# Nanobody mutations against ribosomal protein L30E

The target is ribosomal protein L30E from Oscillospiraceae.

Target sequence: MSVSKEKLFGLLTICRKAGRMTMGFDSVKESILTDKAKAVFLASDISAKTEKEVRFFADQKAVPVHCIDATIAEIEFSVGRKAGVIGICDEGFAKKLTELIG

Starting nanobody, numbered sequentially along the chain: QVQLQESGGGLVQAGGSLRLSCAASGRDISDISMGWYRQAPGKERELVATITSFGGTYYADSVRGRFTIARDNAKNTVYLQMNSLNPEDTAVYYCNALEVSLEDYDIYEYWGQGTQVTVSS

Structure prediction before any mutation:
């Protein structure tokens, strides 16, 4: 596990612990449509169909969507449950996560 | 800020066991990801095990099945139980913490001073 990947998971863990993360397609879609999501992050092994649907809703609300170098299983290690789609409902966390993957 | 102090290292015969402790002070570790690294003479420091605040664990392939990382939040301490030790496990073992500040969203790394583990054949 690389140092930057460890930092990515550390940030995801704290974001969830702070209650500023939504997980799963339905919850993330709702957070986009209600203007709560500031960015969306996709697992590396998410289906093309799900990615297309997420991008459709996110684009309508100008919410950025990023792919991360982590599988659904690796995300479960970090945040305690399986998630292929993650919504970040805090601008500070969204900015730092985006910087880590860029 | 987090201060880390390792203990429990020493000399042990091959096949034996040791339990390392990492006592944290200055901050409650219940929300902090913790880990163990090791460095043998002339080698780079390598990850041994990590544990998240949600209880997720990760182990290097070389120690999987033999080592167990655990946290005791009441004692503000992280442990590394090392079983079936062999001479290749000889190294200085370092405790590590990753803290994310909710004020600036920066990631801070903290390291202990290390504890020596020596496995004799």
């Amino acid at each position: 596990m690389s140092v930057s990947k460890e930092k990515l998971f550390g940030l995801l863990t704290i974001c969830r612990k702070a209650g500023r993360m939504t997980m799963g397609f339905d919850s993330v879609k709702e957070s986009i449509l209600t203007d709560k999501a500031k960015a969306v992050f996709l697992a590396s092994d998410i289906s093309a169909k799900t990615e297309k649907e997420v991008r459709f809703f996110a684009d309508q609300k100008a919410v950025p969507v990023h792919c991360i170098d982590a599988t659904i299983a690796e995300i479960e290690f970090s945040v305690g449950r399986k998630a292929g789609v993650i919504g970040i409902c805090d601008e500070g966390f969204a900015k730092k996560l985006t910087e880590l993957i860029g | 800020q987090v201060q880390l102090q390792e203990s429990g290292g020493g000399l042990v015969q091959a096949g034996g066991s040791l339990r390392l402790s990492c006592a944290a002070s200055g901050r409650d570790i219940s929300d902090i990801s913790m880990g163990w690294y090791r460095q043998a003479p002339g080698k780079e420091r390598e990850l041994v095990a990590t544990i998240t605040s949600f209880g997720g664990t990760y182990y290097a392939d070389s120690v999987r099945g033999r080592f167990t990382i655990a946290r005791d939040n009441a004692k503000n301490t992280v442990y590394l139980q090392m079983n079936s030790l062999n001479p290749e496990d000889t190294a200085v073992y370092y405790c590590n913490a990753l803290e994310v500040s909710l004020e600036d969203y920066d990631i801070y790394e903290y390291w202990g001073q290390g504890t020596q583990v020596t496995v004799s054949s």

All structures and binding effects described here come from computation, not measurement.

## 1. Position 102

The first candidate has methionine in place of Leu102, in the binder's CDR3. The starting design, which serves as the first template, has no reliable pose from which to read contacts. In our computational screen, the mutation is predicted to leave binding about unchanged. The pose remains uncertain, so little can be inferred about this position, and the template is kept.

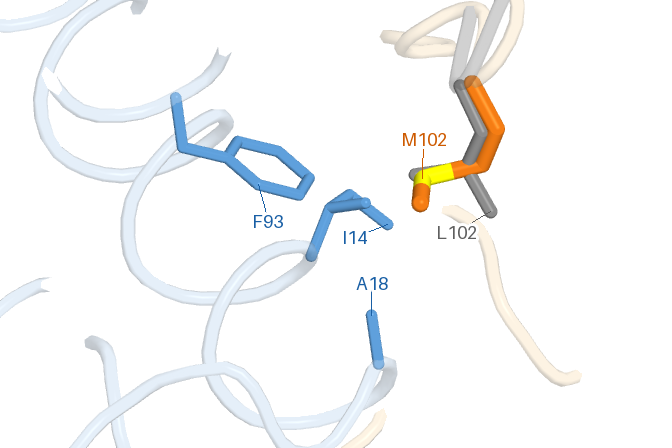
Methionine in place of Leu102 near target Ile14, Ala18 and Phe93, with the old side chain gray, the new one orange and target residues blue. Throughout, dashed lines are the polar contacts of just the one model drawn; only those that persist from model to model count as bonds in the text.

## 2. Position 54

This candidate has leucine in place of Phe54 in CDR2, whose contacts are likewise undefined. It is predicted to be strongly affinity-enhancing. A credible pose emerges, with Leu54 resting against target Thr13 and Lys17. The smaller, more flexible side chain may fit this helical surface better than an aromatic ring. The candidate becomes the template.

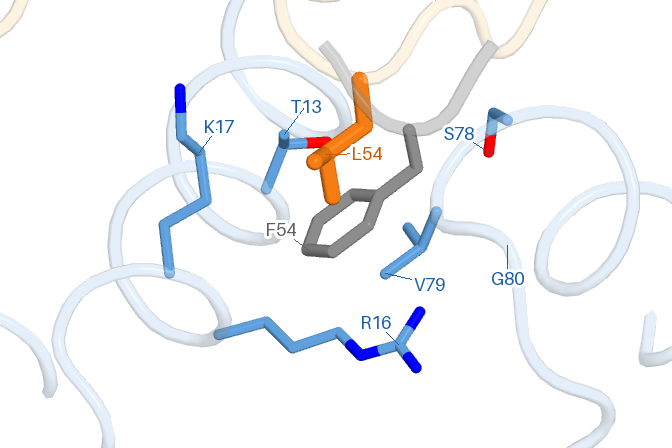
Leucine in place of Phe54, with target Thr13, Arg16, Lys17 and Val79.

## 3. Positions 33, 56 and 106

Three mutations come together: asparagine in place of Ser33 (CDR1), asparagine in place of Gly56 (CDR2) and tyrosine in place of Asp106 (CDR3). In the template, Ser33 grazes target Glu6 and Gly10, Gly56 grazes target Phe77 and Ser78, and Asp106 forms a salt bridge with target Lys96. With all three, predicted binding gets worse.

Asn56 gains packing and a backbone hydrogen bond at target Phe77, while Asn33 makes only light contacts. Tyr106 merely brushes target Lys96. The lost salt bridge is a plausible cost, but the effects cannot be separated, and none of the mutations is kept.

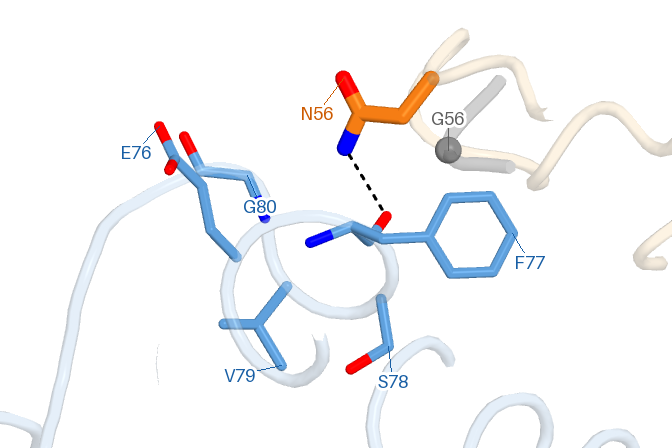
Asparagine in place of Gly56, with target Phe77, Ser78 and their neighbors.

## 4. Position 105

Here CDR3 carries arginine in place of Tyr105, which hydrogen-bonds to target Asp90 and packs against it, Gly92 and Phe93. The computed outcome relative to the template is a gain in binding. Arg105 forms a salt bridge with target Asp90 and preserves the packing on Gly92 and Phe93. The charge pair apparently outweighs any repulsion from nearby target Arg20. Arg105 is carried forward.

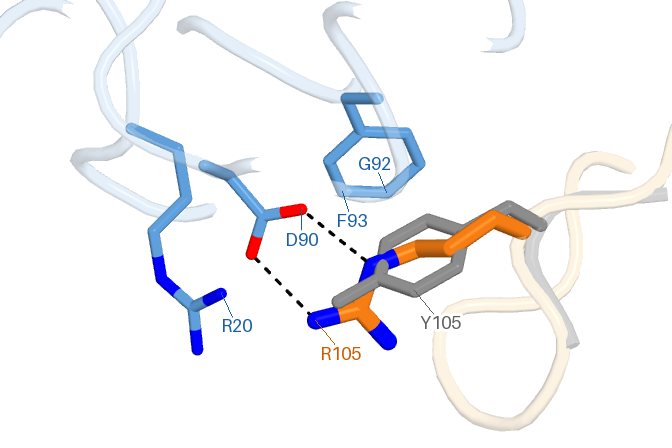
Arginine in place of Tyr105, with target Arg20, Asp90, Gly92 and Phe93.

## 5. Position 50

The mutation is valine in place of Thr50, a CDR2 residue lying against target Glu6. Predicted binding moves downward. Val50 still contacts that glutamate, while binder Thr52 shifts from target Phe9 to Ser78. Valine resembles threonine in shape but lacks its hydroxyl, which may make it a poorer neighbor for a carboxylate. Thr50 stays.

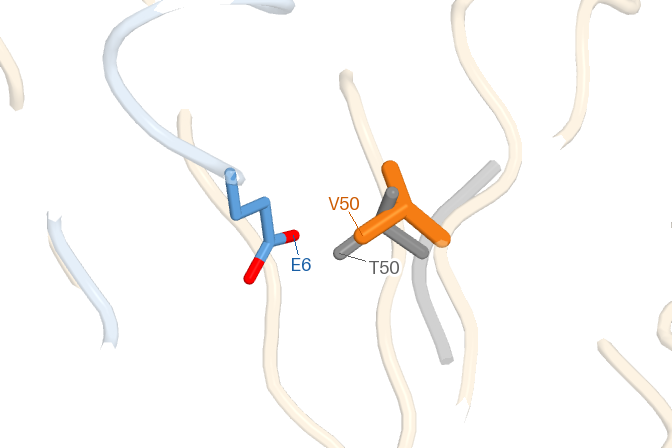
Valine in place of Thr50, with target Glu6.

## 6. Position 109

This candidate has isoleucine in place of Glu109, a CDR3 residue that packs against target Lys7 and forms a salt bridge with it. The prediction is that binding goes up. Ile109 only lightly touches target Val3 and Lys7, so the contacts do not explain the gain. An exposed salt bridge may be worth little once the cost of displacing water is paid. Ile109 joins the template.

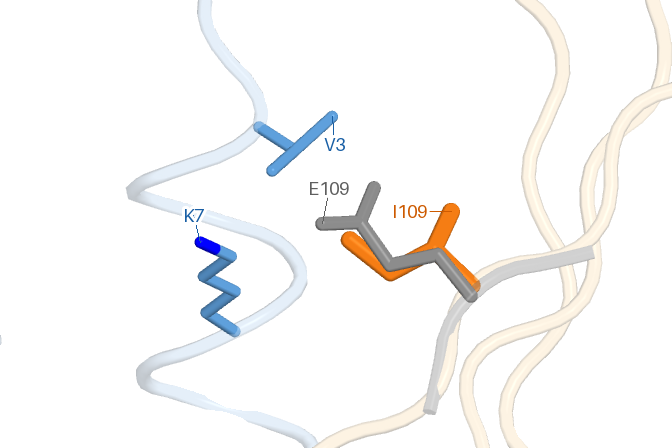
Isoleucine in place of Glu109, with target Val3 and Lys7.

## 7. Position 33

Asparagine in place of Ser33 is now tested alone, at a CDR1 site in light contact with target Glu6 and Gly10. The screen predicts essentially no change in binding. Asn33 skims target Phe9, Gly10 and Thr13. Binder Ser30 gains a backbone hydrogen bond to target Lys17, while binder Gly35 loses one to target Glu6, and these shifts may cancel. The template is unchanged.

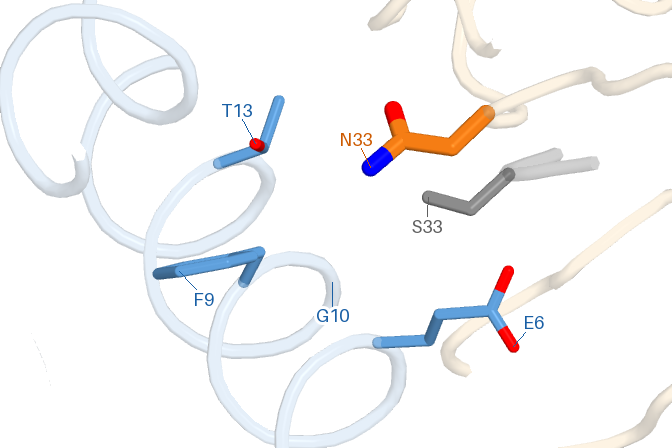
Asparagine in place of Ser33, with target Glu6, Phe9, Gly10 and Thr13.

## 8. Position 53

CDR2 receives alanine in place of Ser53, which hydrogen-bonds to target Lys17. The variant is classed as affinity-lowering in the prediction. Ala53 has no hydroxyl and makes only glancing contact with target Thr13 and Lys17. The missing hydrogen bond, with nothing gained in exchange, is the likely cause. The template retains Ser53.

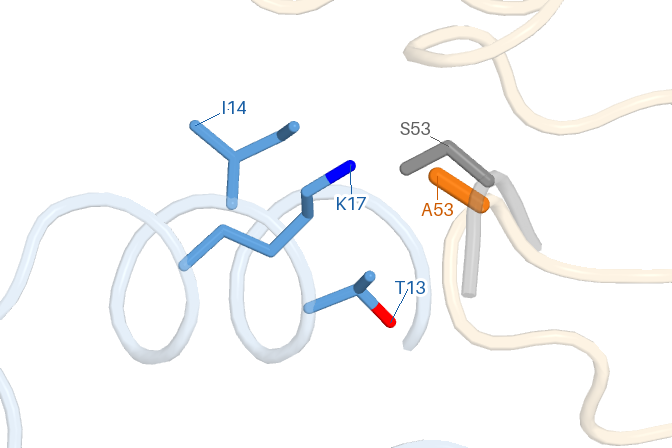
Alanine in place of Ser53, with target Thr13, Ile14 and Lys17.

## 9. Position 53

The next candidate has lysine in place of Ser53, again replacing the binder's hydrogen-bond partner for target Lys17. Modelled binding gets much worse, and no reliable pose remains. A long, positive side chain would probably crowd this site and repel the target's lysine. The mutation is discarded.

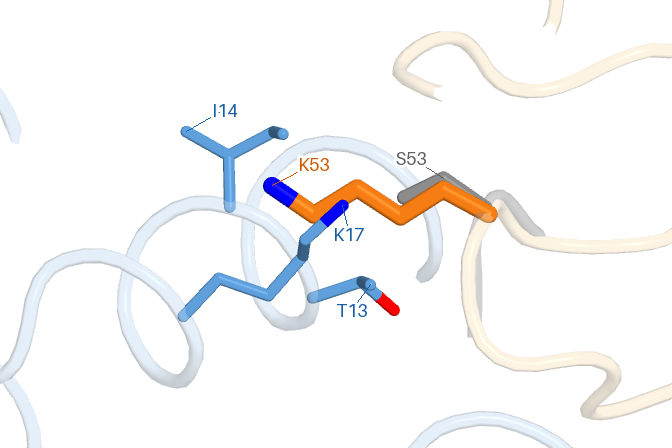
Lysine in place of Ser53, laid onto the template's pose, with target Thr13, Ile14 and Lys17.

## 10. Position 35

This candidate has alanine in place of Gly35, a CDR1 residue whose backbone hydrogen-bonds to target Glu6. Against the template, the predicted outcome is a loss of binding. Ala35 makes only slight contact with the glutamate, and binder Thr50 no longer packs on it. The methyl group seems to disrupt the hydrogen bond without supplying useful contact of its own. Gly35 stays.

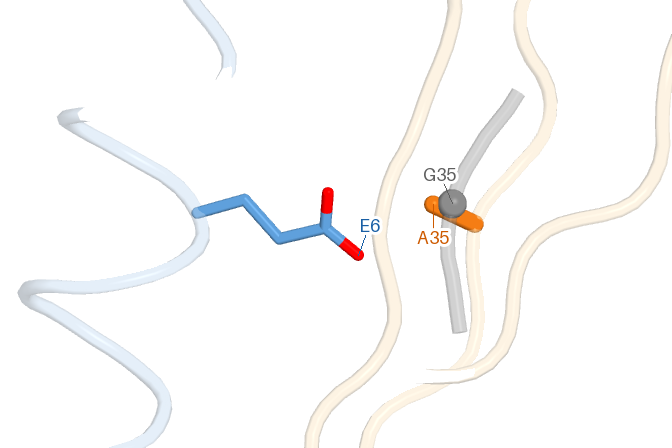
Alanine in place of Gly35, with target Glu6.

## 11. Position 102

The mutation is isoleucine in place of Leu102, which in the current template sits against target Ile14 and Phe93. Computed binding shows no clear movement in either direction. Ile102 contacts the same two residues, suggesting that this hydrophobic patch accepts either branching pattern. The template keeps leucine.

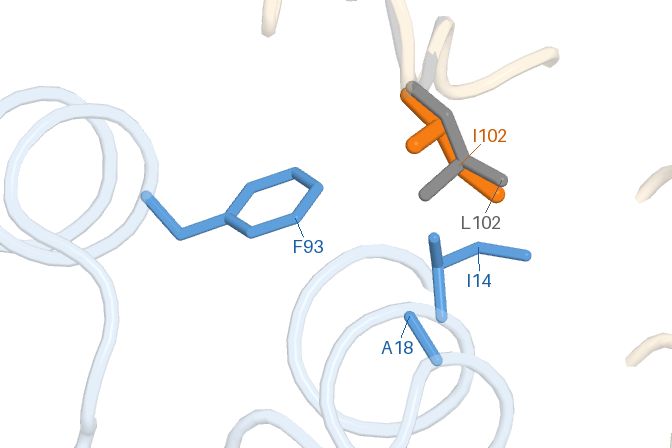
Isoleucine in place of Leu102, with target Ile14, Ala18 and Phe93.

## 12. Position 35

Here the binder has isoleucine in place of Gly35, the residue with a backbone hydrogen bond to target Glu6. Predicted binding is about flat. The hydrogen bond gives way to packing of Ile35 on the glutamate, and binder Thr50 and Thr52 settle against target Phe77. These contacts may provide compensation that alanine does not, so size alone cannot explain this position. The mutation is not adopted.

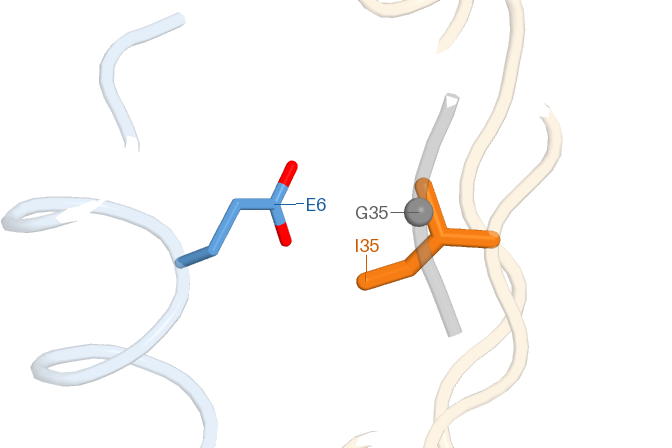
Isoleucine in place of Gly35, with target Glu6.

## 13. Position 102

This candidate has arginine in place of Leu102, the CDR3 contact for target Ile14 and Phe93. The screen predicts greatly weakened binding. Arg102 finds no stable partner, and the backbone hydrogen bond from binder Gly35 to target Glu6 also disappears. A charged group is probably ill suited to a patch that leucine and isoleucine both cover. Leu102 remains.

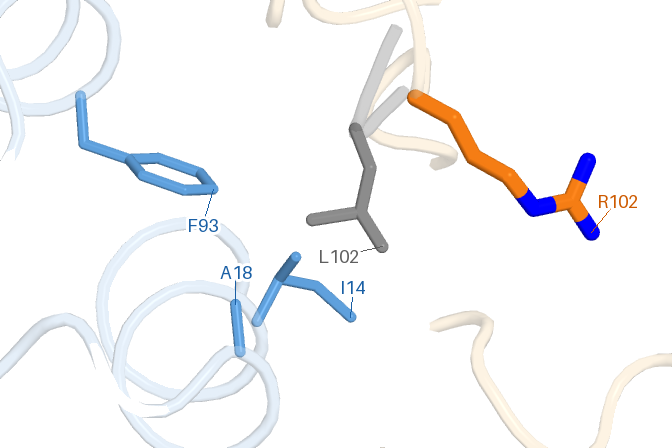
Arginine in place of Leu102, with target Ile14, Ala18 and Phe93.

## 14. Position 101

CDR3 carries asparagine in place of Ser101, which is only in marginal contact with target Phe93. The variant is predicted to lower affinity. Asn101 makes no lasting contact, and neighboring binder Leu102 loses its packing on target Ile14. Serine may therefore matter indirectly, by supporting the loop shape that positions the leucine. It is retained.

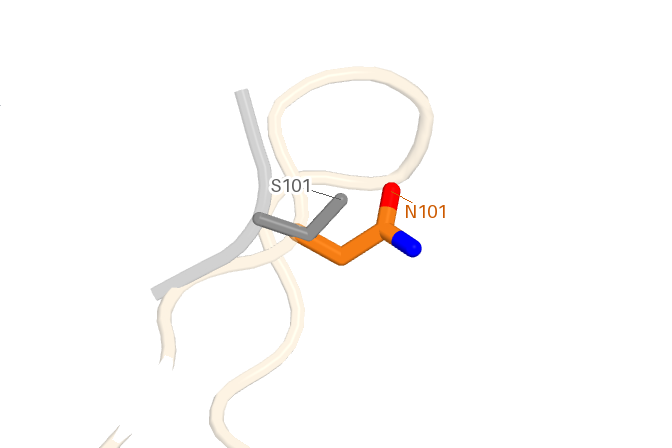
Asparagine in place of Ser101, with no target residue close enough to be drawn.

## 15. Positions 96, 102 and 105

This candidate combines three CDR3 mutations: phenylalanine in place of Asn96, glutamine in place of Leu102 and glutamine in place of Arg105. Asn96 hydrogen-bonds to target Glu6, Leu102 covers target Ile14 and Phe93, and Arg105 pairs with target Asp90. Predicted binding gets far worse, and the pose becomes uncertain. A hydrogen-bond donor, a hydrophobic contact and a positive charge are removed at once, so no single mutation can be blamed. All three are discarded.

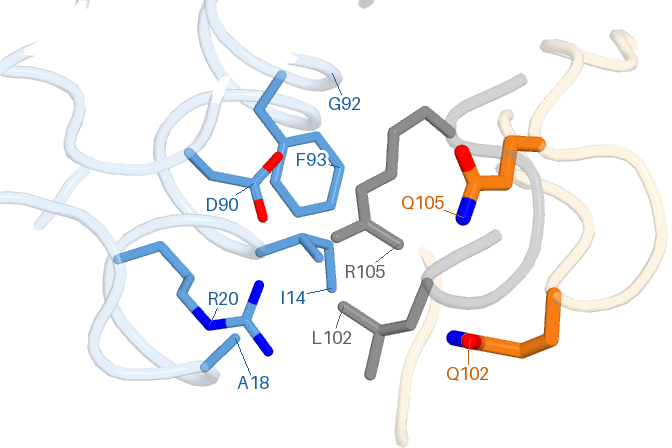
Glutamine in place of both Arg105 and Leu102, laid onto the template's pose, with target Ile14, Arg20, Asp90 and Phe93.

## 16. Position 56

The mutation is alanine in place of Gly56, which in CDR2 just reaches target Phe77 and Ser78. The computed outcome is a large loss of binding relative to the template. Ala56 packs on both residues, but binder Gly35 and Thr50 lose their contacts with target Glu6. The loop may need glycine's backbone freedom or its close approach to the target, which would also fit the earlier candidate containing Asn56. Gly56 stays.

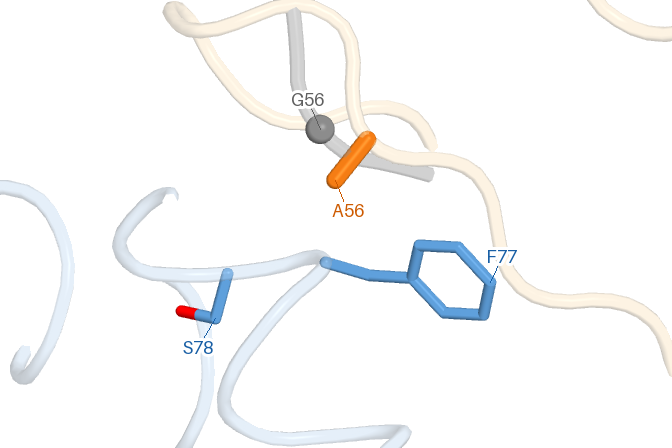
Alanine in place of Gly56, with target Phe77 and Ser78.

## 17. Positions 33, 53 and 58

This candidate has asparagine in place of Ser33, alanine in place of Ser53 and leucine in place of Tyr58 (CDR2). Ser33 grazes target Glu6 and Gly10, Ser53 hydrogen-bonds to target Lys17, and Tyr58 lies against target Lys5, Phe9 and Glu74. The direction of predicted binding is upward.

Asn33 now packs on target Thr13 and Leu58 on target Phe77, while Ala53 makes only light contacts. Target Lys17 gains a backbone hydrogen bond from binder Ser30 and packing from binder Asp31, which may make up for the serine, although binder Gly35 and Thr50 let go of target Glu6. Alone, Asn33 is neutral and Ala53 unfavorable, but Leu58 is never tested separately, so the credit belongs to the combination. All three enter the template.

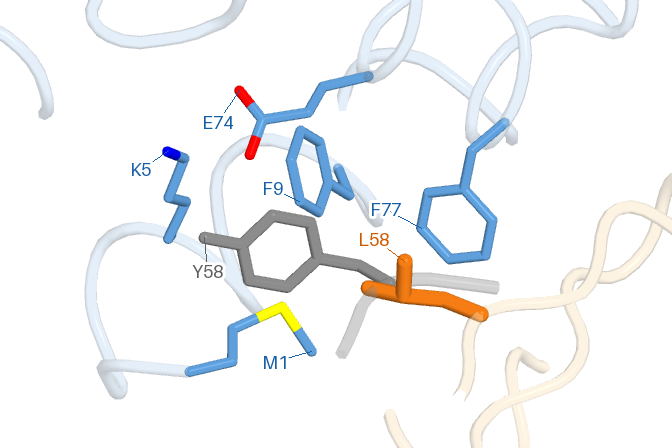
Leucine in place of Tyr58, with target Lys5, Phe9, Glu74 and Phe77.

## 18. Position 105

CDR3 receives asparagine in place of Arg105, which lies near target Arg20, forms a salt bridge with target Asp90 and packs on target Gly92, Phe93 and Lys96. The prediction is that binding goes down. Asn105 keeps only the contacts with Phe93 and Lys96. As arginine also outperforms tyrosine, a positive charge that reaches target Asp90 appears to be the useful feature. Arg105 is kept.

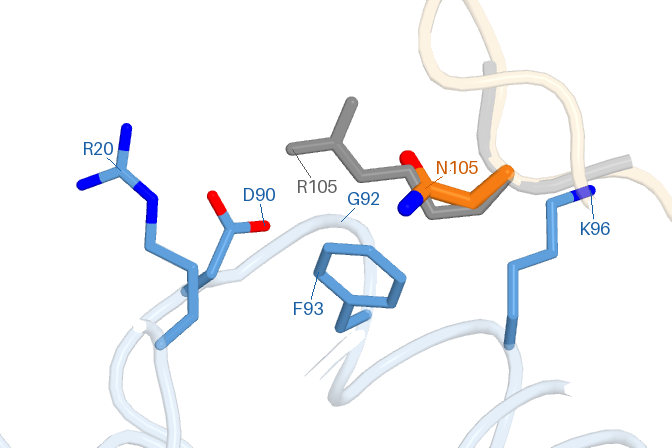
Asparagine in place of Arg105, with target Arg20, Asp90, Gly92, Phe93 and Lys96.

## The best design

Candidate 17 is the best overall. It differs from the start by Asn33, Ala53, Leu54, Leu58, Arg105 and Ile109, has a confidently modelled interface and is predicted to bind far better.

Final sequence: QVQLQESGGGLVQAGGSLRLSCAASGRDISDINMGWYRQAPGKERELVATITALGGTLYADSVRGRFTIARDNAKNTVYLQMNSLNPEDTAVYYCNALEVSLEDRDIYIYWGQGTQVTVSS

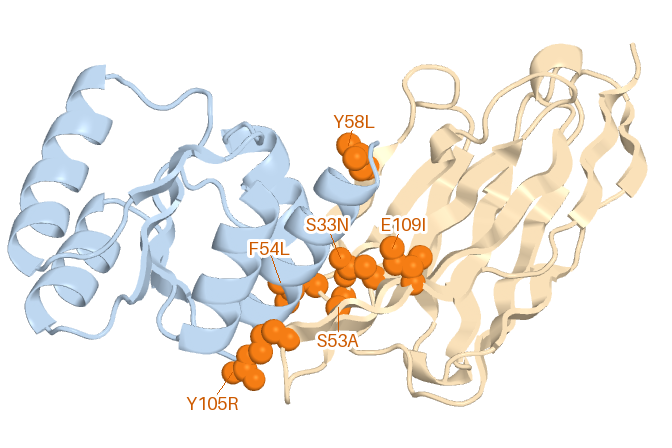
The final complex, with the target pale blue, the binder pale orange and side chains that differ from the start as orange spheres.

## What the target wants from a binder

The predictions favor aliphatic side chains along the target helix that runs from Glu6 to Lys17. Binder Leu54, the mutation that first yields a credible pose, ends up against target Thr13, Arg16, Lys17 and Val79. Binder Val100 and Leu102 cover target Ile14 and Phe93, and isoleucine serves about as well at 102. Binder Leu98, Ile107 and Ile109 pack along target Lys7, while binder Thr50, Thr52 and Leu58 gather on target Phe77.

Around this packing, the predictions favor matched polar partners, most clearly arginine at binder position 105 for target Asp90. The final model also pairs binder Asp31 with target Lys17 and binder Asp106 with target Lys96, and binder Tyr37 and Asn96 hydrogen-bond to target Glu6, although none of these binder residues is tested alone. Not every salt bridge earns its place, since isoleucine is preferred to glutamate at binder position 109.

In the binder, the predictions argue most strongly against arginine at 102, lysine at 53 and replacing Gly56. Valine at 50, alanine at 35 and asparagine at 101 or 105 are also disfavored. Alanine at 53 is favored only together with Asn33 and Leu58, in a pose where other binder residues engage target Lys17.